Q: The target is a putative sterol carrier protein from Flammeovirgaceae: MENVTVEEIMKSYQVRFLKDKAEGKTLCIQFDISGEGGKAFTLQIQNGTLETIEGLEGNADCVMSATAENYIQLETGVLNPVTAMFTGKVKASNMLKVTEFTSLFRGFVSVKNEGLI

The starting antibody Fv, numbered sequentially along each chain, is: VH: DVQLQESGPSLVKPSQTLSLTCSVTGDSITRQLWSWIRKFPGNRLEYMGFVFNEKKYLYNPSLKSRISITRDTSKNQYYLDLNSVTTEDTATYYCANQDGDYWGQGTLVTVSA VL: DIVLTQSPATLSVTPGNSVSLSCRASQSVDDNLHWYQQKSHESPRLLIKYVFIRVSGIPSRFSGSGSGTDFTLSINSVETEDFGMYFCQQSTFFQTTFGGGTKLEIK

A: Nothing here has been made or tested, and all structures and outcomes are computed.

Q: Does a design with heavy-chain F52T hold the target as well as the start?

A: No, it is predicted to hold far less well. The CDR-H2 phenylalanine packs against target F86 and T87, and with threonine there is no reliable pose. A small polar side chain probably cannot cover that surface.

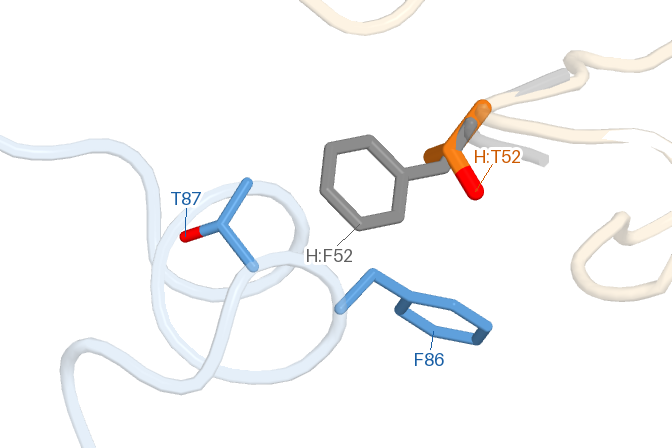
Heavy-chain F52T beside target F86 and T87, with the old side chain gray, the new one orange and target residues blue. Here and below, any dashes link polar atoms that lie close in one sampled model; some don't hold up in repeat predictions, and the text doesn't count them.

Q: What would you anticipate from heavy-chain L33I?

A: A decline in predicted binding. The CDR-H1 leucine lies against target V82, T83 and F86, while isoleucine misses F86. Branching close to the backbone may fit poorly here.

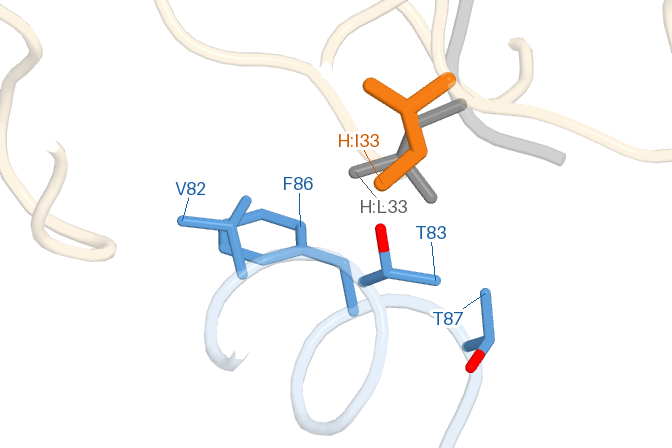
Heavy-chain L33I with target V82, T83, F86 and T87.

Q: Is light-chain D31E bad news for binding?

A: No, it is predicted to help, and it joins the template, the best design so far. The CDR-L1 aspartate only grazes target G107 and S110. Glutamate, one carbon longer, hydrogen-bonds to the G107 backbone, which plausibly outweighs light-chain F52 losing touch with target N113.

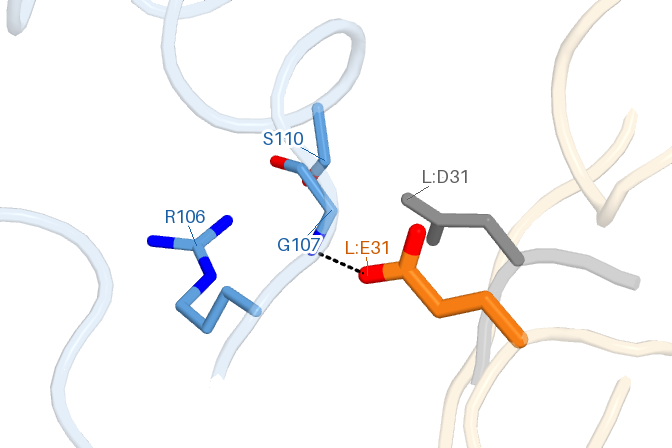
Light-chain D31E with target R106, G107 and S110.

Q: How does heavy-chain F52V stack up against the template?

A: Behind it in predicted binding. Valine keeps target F86 but loses T87, and heavy-chain K56 stops packing against F86. Together with threonine, this suggests the position needs a large side chain.

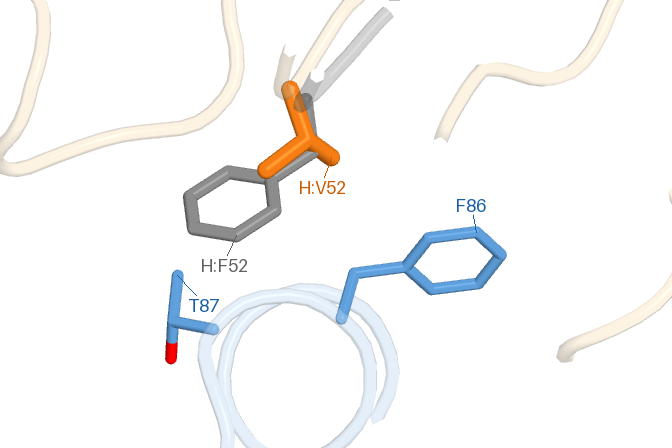
Heavy-chain F52V with target F86 and T87.

Q: With light-chain E31 now in place, does a heavy-chain L33I design hold on as well as the template?

A: No, its predicted hold is much weaker. This time isoleucine keeps target F86 but loses V82 and T83. In neither setting does it reproduce leucine's fit.

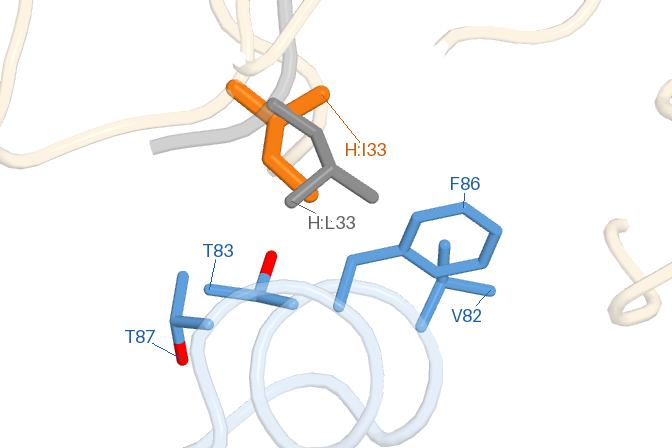
Heavy-chain L33I with target V82, T83, F86 and T87.

Q: What would you expect from heavy-chain L33Y?

A: A steep decline in modelled binding. Where leucine rests on target V82, T83 and F86, tyrosine leaves the complex without a dependable pose. Its ring may be too bulky for the space.

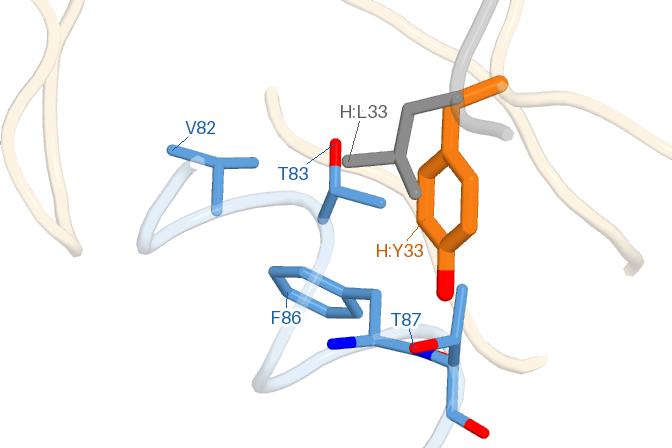
Heavy-chain L33Y with target V82, T83, F86 and T87.

Q: Does light-chain F52L hurt binding?

A: No, it improves the prediction and is carried forward. Both side chains pack against target S110 from CDR-L2, so the contacts do not explain the gain.

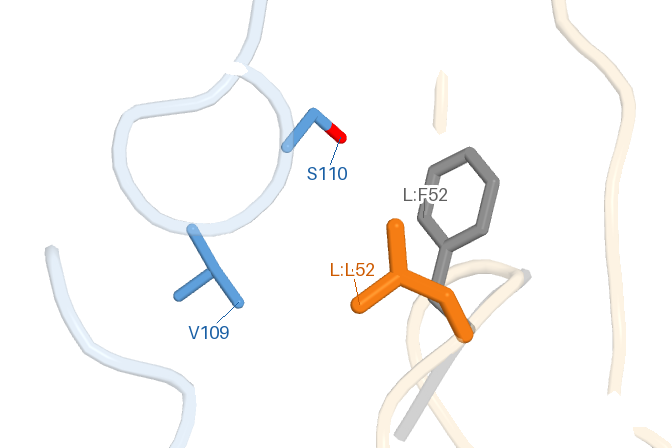
Light-chain F52L with target V109 and S110.

Q: Where does light-chain N32F stand against the template?

A: Behind it in predicted binding. The CDR-L1 asparagine has no lasting contact, and phenylalanine only brushes target P81. Light-chain F93 gains target F86, but light-chain E31 loses a hydrogen bond it has in the template to target S110. The ring may disturb its neighbour.

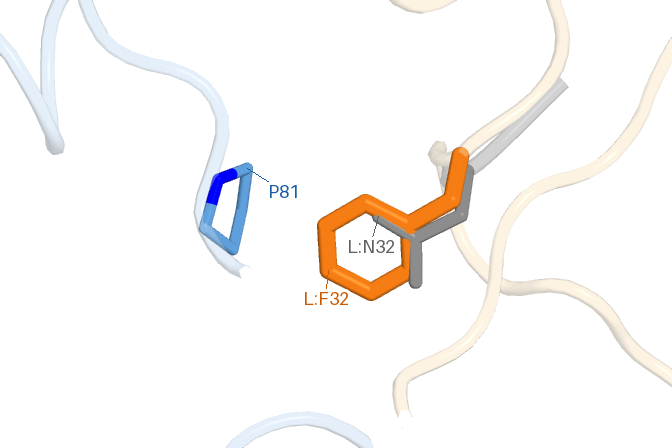
Light-chain N32F with target P81.

Q: Does a design with heavy-chain L33P and Q98V hold on as well?

A: Yes, it is predicted to hold even better, and both edits enter the template. Proline keeps only target T83 of leucine's partners. In CDR-H3, a glutamine that skims target N80 becomes a valine packed against V82. That hydrophobic pairing may make up for what proline gives up, but neither edit can be credited alone.

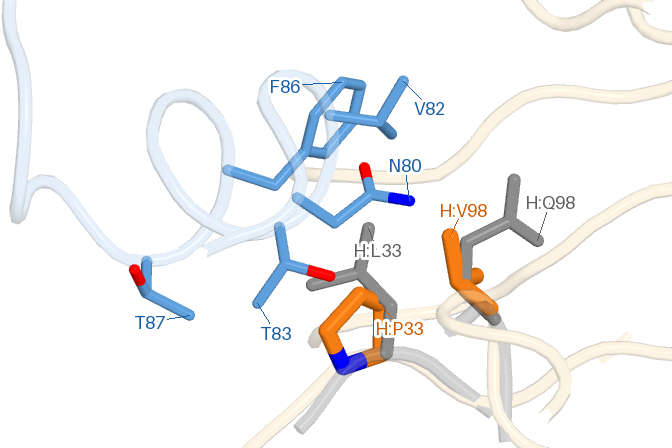
Heavy-chain L33P and Q98V with target N80, V82, T83, F86 and T87.

Q: What would you anticipate from light-chain D30G?

A: Essentially no change in predicted binding, so the template stays. Glycine gives up this CDR-L1 aspartate's contact with target S103. Meanwhile heavy-chain D99 gains target N80 and light-chain F94 gains target M95, perhaps offsetting the loss.

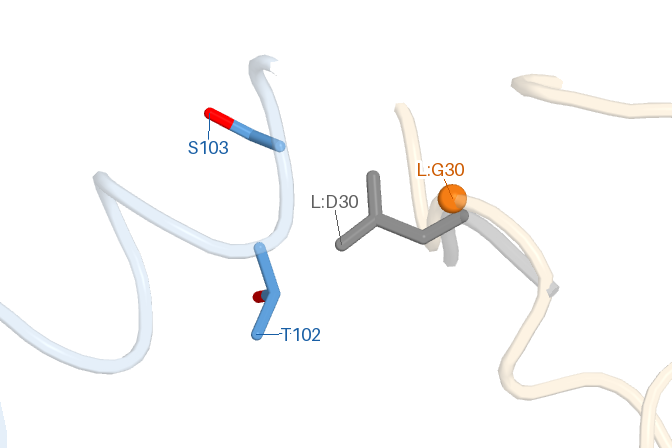
Light-chain D30G with target T102 and S103.

Q: Is light-chain S91Q bad news?

A: No, the prediction is good news, and the edit is kept. The CDR-L3 serine makes no consistent contact, whereas glutamine hydrogen-bonds to target N80 and packs against V82. Heavy-chain D99 also settles against N80. Glutamine seems to have both the reach and the amide to serve adjacent polar and hydrophobic residues.

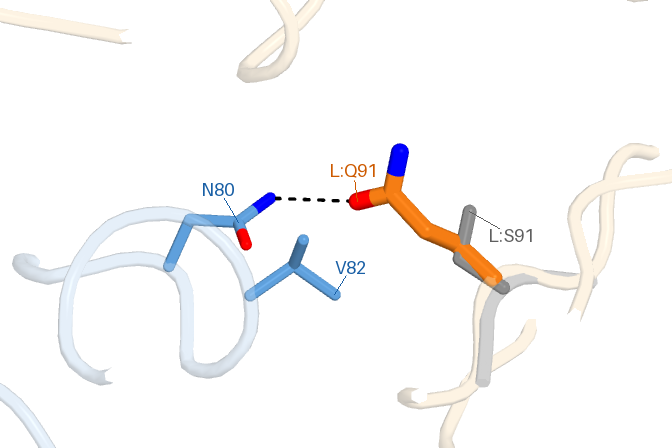
Light-chain S91Q with target N80 and V82.

Q: How do light-chain Q91S and F93L together compare with the template?

A: They fall behind in predicted binding. Going back to serine removes the contacts with target N80 and V82. Also in CDR-L3, phenylalanine lies against target P81, V82, M85 and M95, and leucine holds none of them steadily. The previous design suggests serine costs something, but leucine's share is unknown.

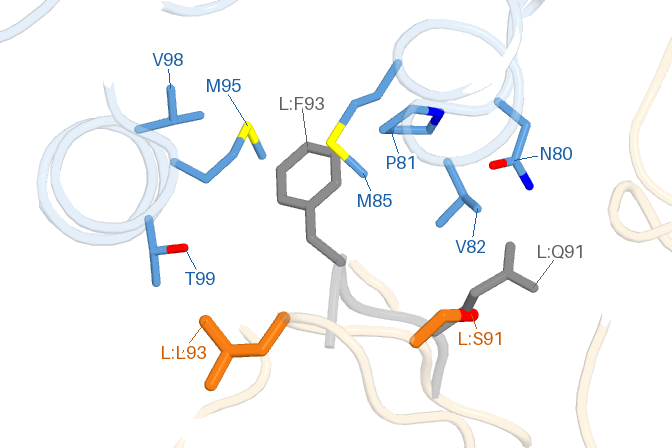
Light-chain Q91S and F93L with target N80, P81, V82, M85, M95, V98 and T99.

Q: Does a design with heavy-chain F50L and light-chain F93I keep its hold?

A: Yes, about as well in the prediction, and the template is unchanged. The CDR-H2 leucine keeps target F86 but loses V82. Isoleucine keeps target V82, M85 and M95 but loses P81. Retaining most of the hydrophobic packing may be enough, even without the rings.

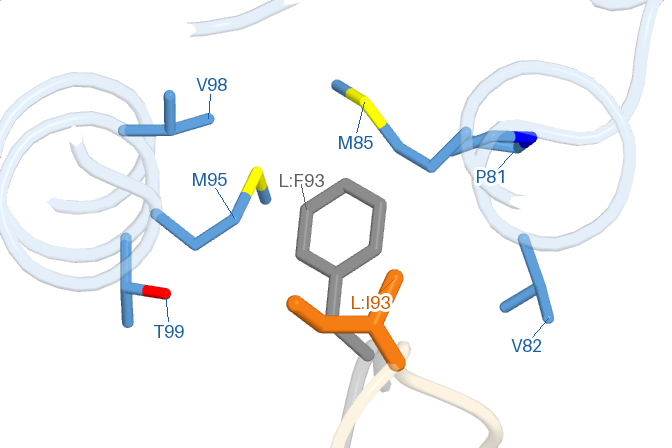
Light-chain F93I with target P81, V82, M85, M95, V98 and T99.

Q: What would you expect from heavy-chain V98P?

A: A large drop in predicted binding. Valine's packing on target V82 gives way to a backbone hydrogen bond with N80, and heavy-chain D99 shifts its hydrogen bond from target T83 to N80. Light-chain Y50 loses target P81, and light-chain F93 loses V82. Proline probably reshapes CDR-H3, at a cost the new bonds cannot repay.

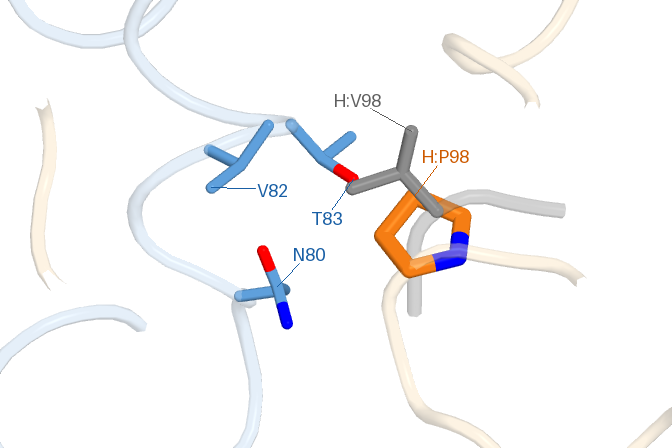
Heavy-chain V98P with target N80, V82 and T83.

Q: Does light-chain Y50N harm binding?

A: No, it is predicted to be neither good nor bad, and it is not adopted. The CDR-L2 tyrosine rests on target G77 and P81, while asparagine scarcely reaches G77. That packing apparently adds little.

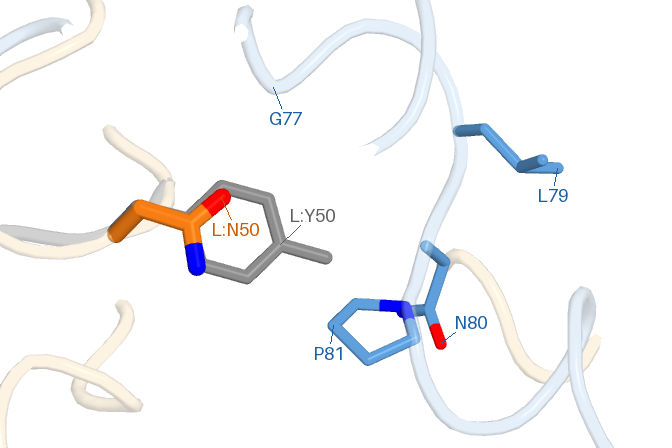
Light-chain Y50N with target G77, L79, N80 and P81.

Q: How does light-chain K49Y stack up?

A: Behind the template in predicted binding. This framework lysine hydrogen-bonds to the backbone of target G77, and tyrosine merely packs there. An exposed backbone carbonyl probably prefers lysine's flexible, charged donor to a ring.

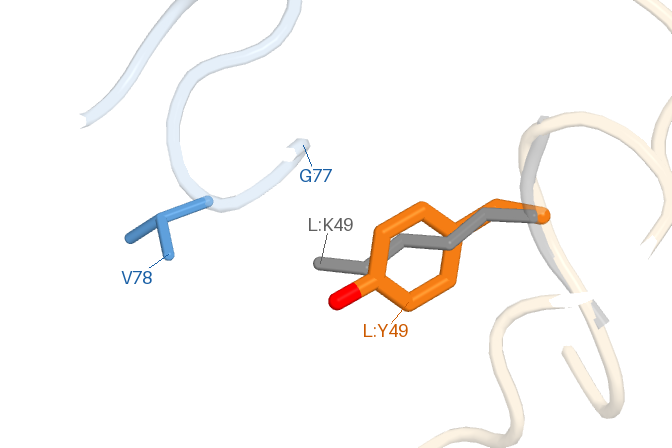
Light-chain K49Y with target G77 and V78.

Q: Does a heavy-chain Q32N design hold on as well as the template?

A: Yes, about equally in the prediction, so the template stands. The CDR-H1 glutamine lightly touches target T83 and T87, and asparagine only T83. Light-chain F94 also loses target L96, but these contacts seem marginal.

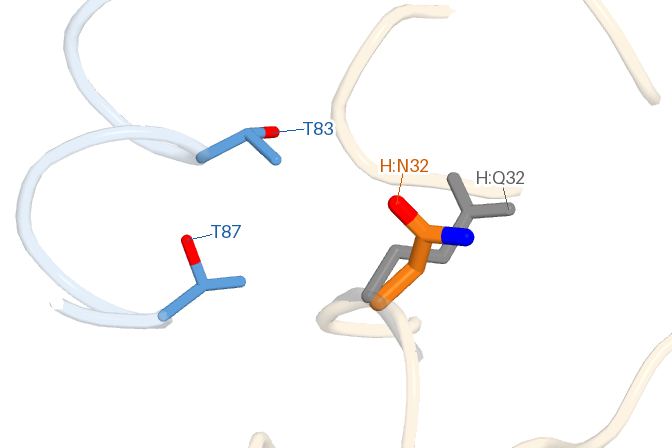
Heavy-chain Q32N with target T83 and T87.

Q: Which design is best overall?

A: The one with heavy-chain L33P and Q98V and light-chain D31E, F52L and S91Q. It has a confidently modelled interface and is predicted to bind far better than the start: VH: DVQLQESGPSLVKPSQTLSLTCSVTGDSITRQPWSWIRKFPGNRLEYMGFVFNEKKYLYNPSLKSRISITRDTSKNQYYLDLNSVTTEDTATYYCANVDGDYWGQGTLVTVSA VL: DIVLTQSPATLSVTPGNSVSLSCRASQSVDENLHWYQQKSHESPRLLIKYVLIRVSGIPSRFSGSGSGTDFTLSINSVETEDFGMYFCQQQTFFQTTFGGGTKLEIK

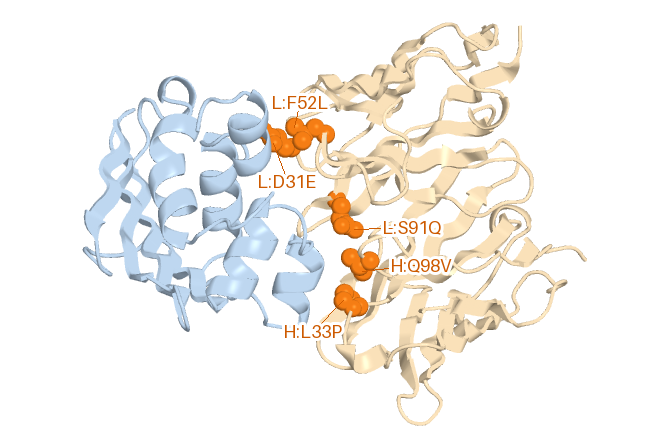
The whole final complex, with the target pale blue, the binder pale orange and side chains that differ from the start as orange spheres.

Q: What does this target want from a binder?

A: The predictions favor hydrophobic cover over target P81 to T87. That means a large side chain such as phenylalanine at heavy-chain 52, and valine at heavy-chain 98 together with proline at 33. Heavy-chain 50 and light-chain 93 add nonpolar packing and tolerate leucine and isoleucine, respectively, as a pair.

Around that patch, the predictions favor polar side chains long enough to hydrogen-bond: light-chain Q91 to target N80, E31 to target G107 and S110, and K49 to target G77. Heavy-chain D99 and K56 also bond to target T83 and the F86 backbone, though neither is varied here. Leucine is preferred to phenylalanine at light-chain 52, while light-chain 30 and 50 and heavy-chain 32 accept the smaller residues tried.

The predictions argue against threonine or valine at heavy-chain 52, isoleucine or tyrosine at heavy-chain 33, proline at heavy-chain 98, and aromatic rings at light-chain 32 or 49.